Engineer: The target is a Dabb family protein: MIRNITLVRARSGHDRARMQDILAQLRAMRIRGMIGLWAGSDLGLREGNWDYGIVADLDDAEAYRRYDTDAEHNRIRGELAPLVEQIARSQIEV
The starting binder is a nanobody: QVQLVESGGGLVQAGGTLKLSCAASGSSSRLLIMAWYRQAPGKQRELVASIYEDGTTQYADSVKGRFTISKDNAENTLYLRMNSLKPEDTAVYYCKAYYEEGNRIKAYWGQGTQVTVSS

The two are predicted to dock like this:
């Protein structure tokens, strides 16, 4: 199983309500081979944290390709793009 | 380096039609979204239309039913067909694209193409 971890640093002054709507759309996605998706605002438990986290658990590399090429997911990425300065990614085996 | 080059602008009478093109080149990075913007003299740039990966489109209210955005993925070219043009559509039209480049989301603008609609 693949755990796909995405950290987001938002642009200064980004529309926070719009971001929450986008995160809700991500949580609502249903893609074959995606076990689940969790997305939310950073809790601020340590200095230097990124602003948002997105975790998608996927069956295997083929499920990741479906996730990565999904049309709804890519539309949501397009909606996200104007709000985001940086993304960090790591994919781990679990 | 990403380059966006617009073409197809010009002078047209009210009620006329123009088709704008925006050719994108110079990147193997992931394209996230493309859009058309316009800027009339003394005004801020405004979004005219966007097209998403799944073919979904969005339009400003002022152009709905008159303008059509489309994209040719094979040629990496964005289009804007503008019908029933009005003098208030007079502006410089810009292509914009967002790319995921490494760990940054980068926006690129074209140089613009002038559209002038005479009454």
């Amino acid at each position: 199983m693949i755990r796909n971890i995405t950290l987001v640093r938002a642009r200064s002054g980004h529309d926070r309500a719009r971001m929450q709507d986008i995160l809700a759309q991500l949580r609502a996605m249903r893609i074959r081979g995606m076990i689940g998706l969790w997305a939310g605002s950073d809790l601020g438990l340590r200095e230097g944290n990124w602003d948002y986290g997105i975790v998608a658990d996927l069956d295997d590399a083929e499920a990741y390709r479906r996730y990565d090429t999904d049309a709804e997911h890519n539309r949501i990425r397009g909606e996200l793009a104007p709000l985001v300065e940086q993304i960090a990614r790591s994919q781990i085996e679990v | 380096q990403v380059q966006l080059v617009e073409s197809g602008g010009g002078l047209v009478q009210a009620g006329g039609t123009l088709k704008l093109s925006c050719a994108a080149s110079g990147s193997s990075s992931r394209l996230l979204i493309m859009a058309w913007y316009r800027q009339a003299p003394g005004k801020q740039r405004e979004l005219v239309a966007s097209i998403y990966e799944d073919g979904t489109t969005q339009y400003a209210d002022s152009v709905k039913g008159r303008f059509t955005i489309s994209k040719d993925n094979a040629e990496n070219t964005l289009y804007l067909r503008m019908n029933s043009l009005k003098p208030e559509d007079t502006a410089v039209y810009y292509c914009k694209a967002y790319y995921e480049e490494g760990n940054r989301i980068k926006a690129y603008w074209g140089q613009g193409t002038q559209v002038t609609v005479s009454s």
Where do they meet?

Analyst: Along a helical stretch of the target from D68 to P82, continuing through V84 into the E85–A88 strand, with R11 on a nearby loop. The binder's CDR1 and CDR2 cover the helical part, while CDR3 pairs with the strand. Numbering is sequential along each chain, not an antibody scheme. All structures and outcomes here are computed, not measured.

Engineer: What happens with D54→E, T56→Y and I105→L in the binder?

Analyst: That mutant is predicted to be severely deleterious. Originally, D54 forms a salt bridge with target R75, T56 rests against that arginine, and I105 nestles among target A81, V84 and I87. The mutant has no reliable placement, and blame can't be divided.

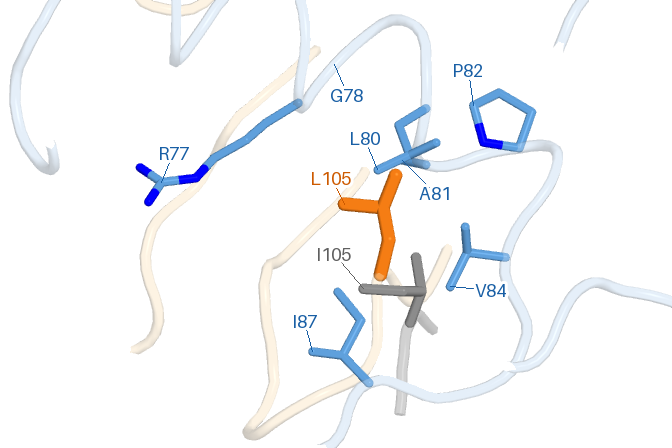
I105→L overlaid on the earlier pose near target A81, V84 and I87, with the old side chain gray, the new orange and target residues blue. Here and below, any dashes link polar atoms that lie close in one sampled model; only those that persist from model to model count as bonds in the text.

Engineer: And Y98→F, in CDR3?

Analyst: It is expected to be a weaker binder, with an uncertain pose. Y98 lies against target A81 and P82. Phenylalanine keeps the ring, so the hydroxyl seems to matter, though the contacts don't show why.

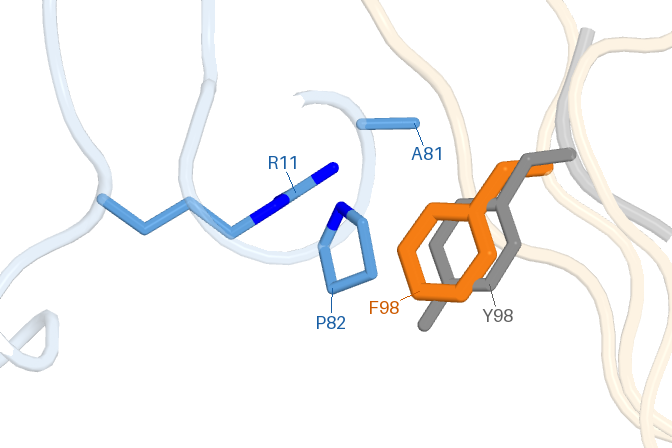
Y98→F beside target R11, A81 and P82.

Engineer: How about L32→F with D54→N?

Analyst: The pair comes out far behind in the prediction, without a dependable pose. Phenylalanine may crowd target A81, which L32 touches, and asparagine lacks the charge for the R75 salt bridge. Either could be responsible.

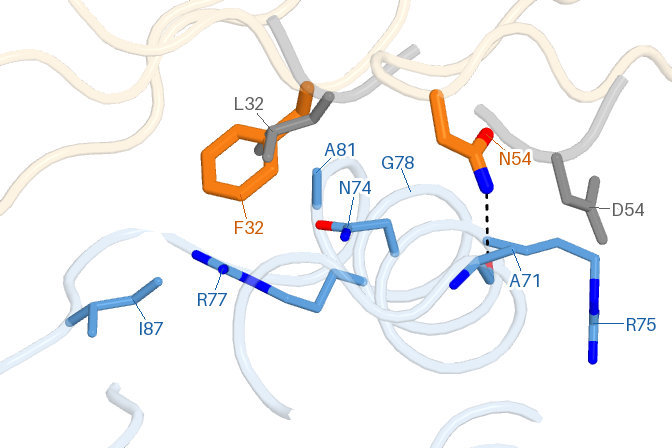
L32→F and D54→N near target A71, R75 and A81.

Engineer: What about I33→V, in CDR1?

Analyst: It is predicted to be beneficial and becomes the working design. Both side chains sit against target G78. A glycine lets the binder approach the helix closely, perhaps suiting the shorter valine, but the unchanged contact can't confirm that.

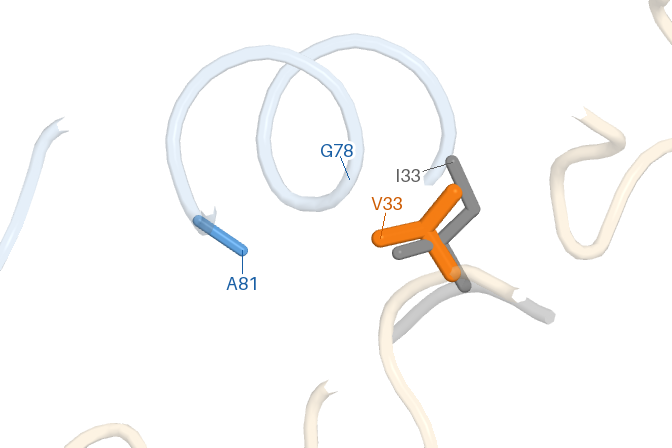
I33→V facing target G78 and A81.

Engineer: Suppose we combine Y52→H, Y98→W and R104→Y.

Analyst: That is far inferior by the score, and no clear pose emerges. Y52 covers target R75, G78 and E79, Y98 covers A81 and P82, and R104 leans on Q86. The new rings may fit poorly, but their effects are inseparable.

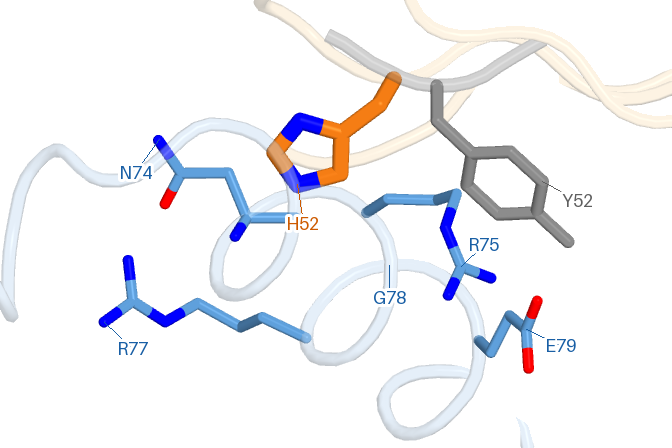
Y52→H near target R75, G78 and E79.

Engineer: And L32→I, R104→I and I105→L?

Analyst: They are predicted to be very damaging, leaving the pose unresolved. Binder L32 and I105 both meet target A81, so shifting their branch points might spoil a shared fit. Isoleucine also replaces a long polar side chain beside target Q86. No single cause stands out.

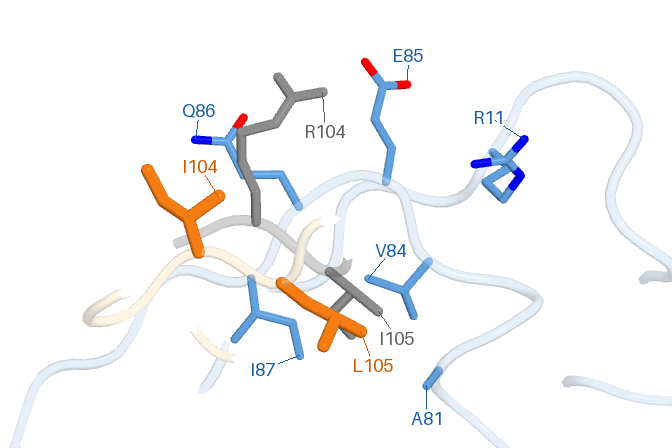
I105→L and R104→I along target A81, V84, E85 and Q86.

Engineer: What does L32→T do alone?

Analyst: It is expected to be a much weaker binder, with no trustworthy pose. Threonine is shorter and more polar, so leucine's nonpolar reach to target A81 is probably important.

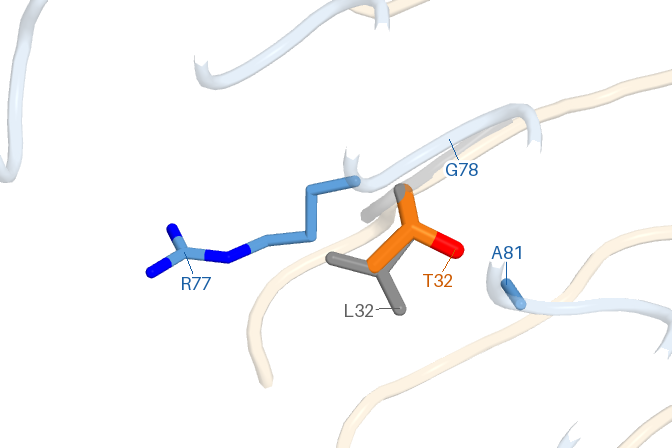
L32→T beside target R77, G78 and A81.

Engineer: And I105→D?

Analyst: The prediction puts it far behind, and its placement is uncertain. I105's backbone hydrogen-bonds to target R11 and E85, while its side chain meets A81, V84 and I87. Burying a carboxylate in that nonpolar patch is likely costly.

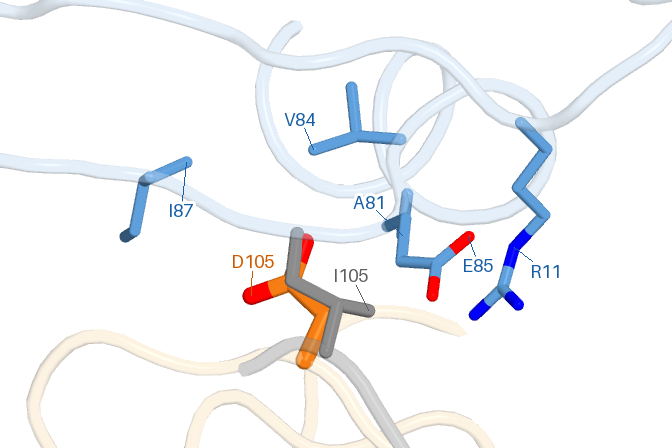
I105→D overlaid on the earlier pose near target A81, V84 and I87.

Engineer: What about Y52→G, in CDR2?

Analyst: It is inferior by the score. The ring spans target R75, G78 and E79, whereas glycine keeps no consistent contact. Binder R30 picks up packing against target R77, apparently too little to compensate.

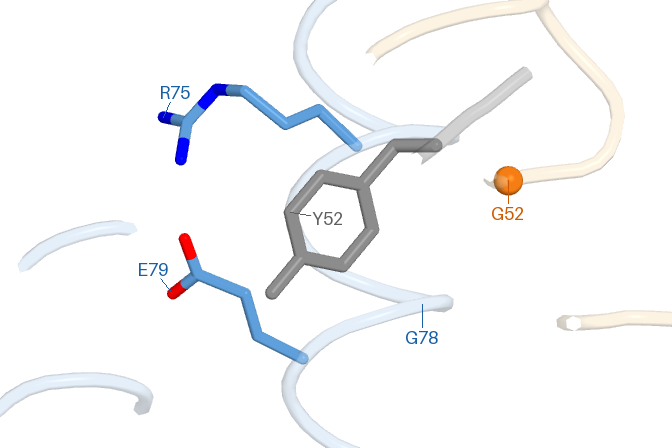
Y52→G opposite target R75, G78 and E79.

Engineer: How do D54→Y and E100→L fare?

Analyst: Together they are predicted to be advantageous, and both enter the working design. By this stage D54 only rests on target A71; tyrosine reaches T69 and N74 instead. Position 100 trades a salt bridge with target R89 for nonpolar contact with I87. Binder Y52 gains a hydrogen bond to E79 and E53 a salt bridge with R77, though R30 nears the like-charged R89. The added packing may help, but neither mutation is isolated.

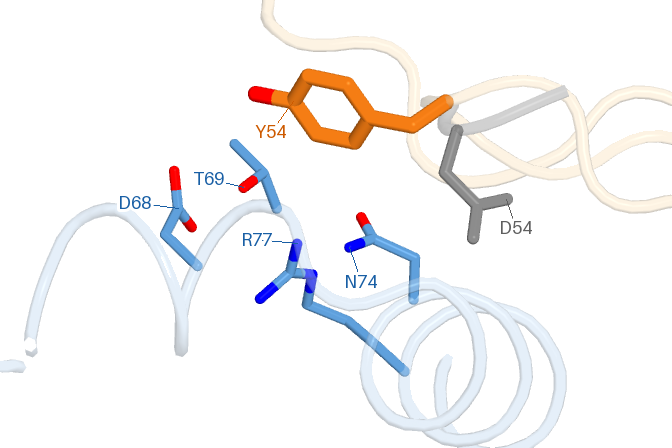
D54→Y near target T69 and N74, with the old binder overlaid on the new pose.

Engineer: And T56→I?

Analyst: It comes out far ahead in the prediction and is carried forward. Threonine now only grazes target A71, while isoleucine settles against A71 and R75, plausibly using the arginine's hydrocarbon stem. Binder Y54 also reaches A71, and R30 leaves R89 and hydrogen-bonds to N74. Binder E53 swaps its R77 salt bridge for contact with N74, and Q58 stops touching R75.

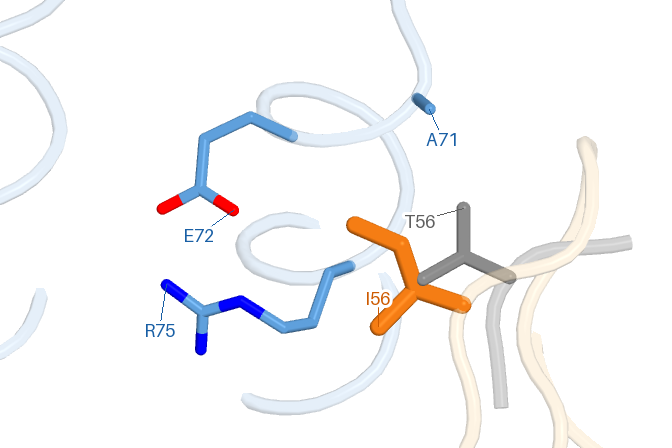
T56→I beside target A71, E72 and R75.

Engineer: What about I105→V?

Analyst: It is predicted to be neutral, so the working design keeps isoleucine. Valine preserves the backbone bonds to target R11 and E85 and the packing with A81 and V84, and touches I87, which isoleucine no longer does. Either β-branched nonpolar residue seems to fit.

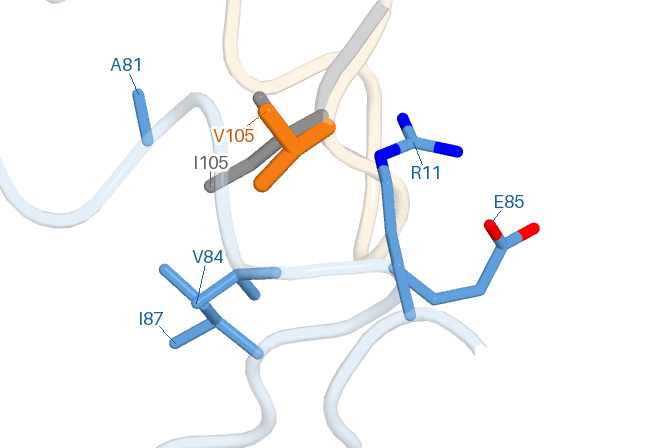
I105→V among target A81, V84 and I87.

Engineer: And L32→S, N103→S and I105→P?

Analyst: That combination is predicted to be highly deleterious, with no credible pose. L32 currently lies against target R77 and A81, and N103 hydrogen-bonds to Q86 and I87. Serines shorten both side chains, and proline lacks the backbone NH used in strand pairing. Any of these could contribute.

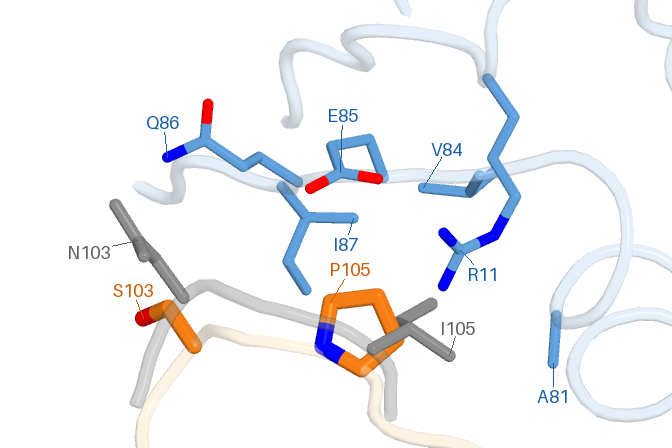
I105→P and N103→S overlaid on the earlier pose along target E85, Q86 and I87.

Engineer: What of Q58→K, N103→T and I105→V?

Analyst: This mutant is expected to be a stronger binder, and all three join the working design. Lysine turns a hydrogen bond with target E79 into a salt bridge, despite the positive R75 nearby. Threonine keeps the bonds to Q86 and I87 and adds contact with A88. Valine adds packing with E85 and I87, but was neutral alone, so the gain probably involves position 58, 103 or both.

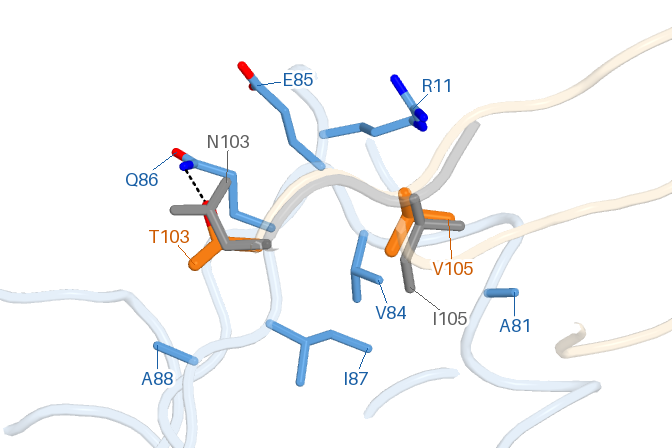
I105→V and N103→T along target V84, Q86, I87 and A88.

Engineer: How does Y54→S compare?

Analyst: It comes out behind in the prediction. Serine still touches target A71 and hydrogen-bonds to its backbone, but gives up T69 and N74. Binder R30 switches its hydrogen bond from N74 to D68's backbone, E53 regains R77, and K58 moves away from R75. Losing the ring's broad coverage seems to outweigh any gains.

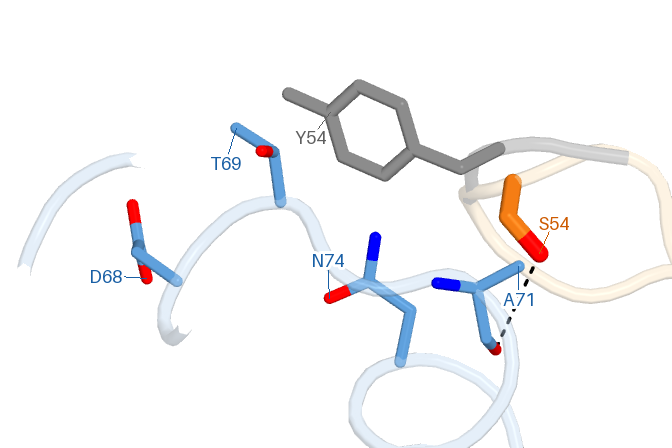
Y54→S near target T69, A71 and N74.

Engineer: And Y52→E?

Analyst: It is predicted to be severely damaging, and the pose becomes unreliable. Tyrosine covers target R75, G78 and E79 and hydrogen-bonds to E79. Glutamate loses the ring, as glycine does, and probably adds repulsion from E79.

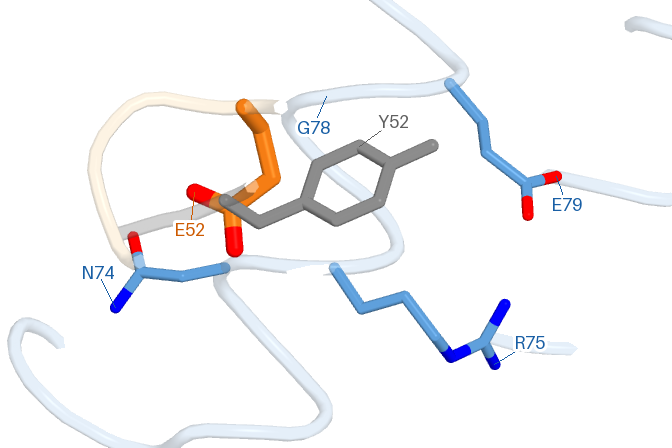
Y52→E facing target R75, G78 and E79.

Engineer: What about Y54→K?

Analyst: The score ranks it as inferior. Lysine touches the same target residues, T69, A71 and N74, so the contacts alone don't explain this. A rigid ring may cover that surface better than a flexible chain.

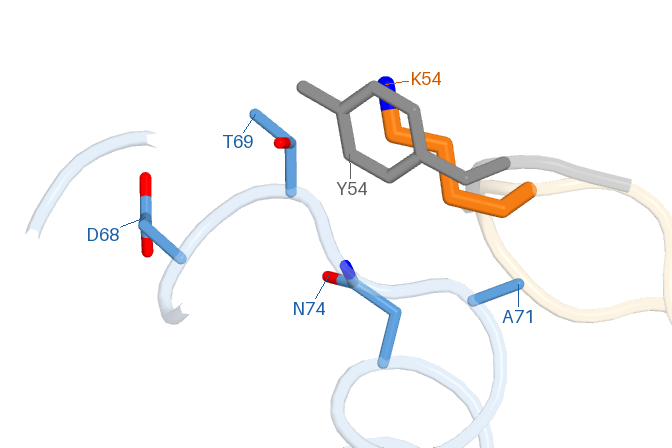
Y54→K against target T69, A71 and N74.

Engineer: Which design is best overall?

Analyst: The one carrying I33→V, D54→Y, T56→I, Q58→K, E100→L, N103→T and I105→V. It is predicted to be far superior to the start, with a confidently modelled interface. Its sequence is: QVQLVESGGGLVQAGGTLKLSCAASGSSSRLLVMAWYRQAPGKQRELVASIYEYGITKYADSVKGRFTISKDNAENTLYLRMNSLKPEDTAVYYCKAYYLEGTRVKAYWGQGTQVTVSS

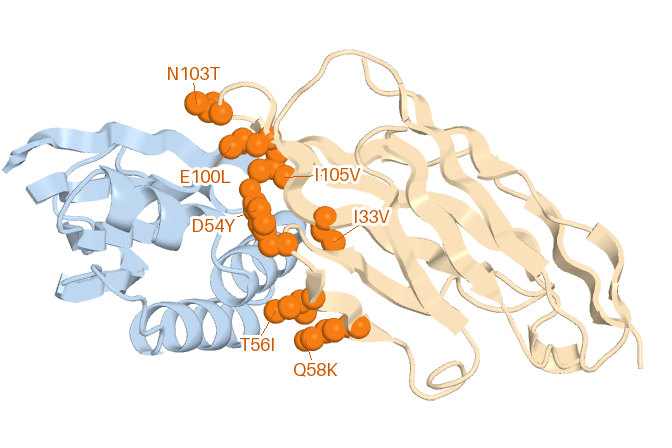
The whole final complex, target pale blue and binder pale orange, with side chains that differ from the start as orange spheres.

Engineer: So what does this target want from a binder?

Analyst: The predictions favor close, largely nonpolar coverage of the helical stretch. That means binder tyrosines at 52 over target R75–E79, at 54 over T69–N74 and at 98 over A81–P82, with leucine at 32 on A81, valine at 33 on G78 and isoleucine at 56 on A71 and R75.

They also favor CDR3 backbone pairing with target E85 and I87, with valine or isoleucine at 105. Binder R30, K58 and R104 form salt bridges with target D68, E79 and E85. Support for K58, T103 and L100 comes only from combined mutations, and L100 shows no steady contact in the final complex.

The predictions argue against removing the rings at 52 or 54, dropping the hydroxyl at 98, putting a small polar residue at 32, or placing an acid at 52 or 105.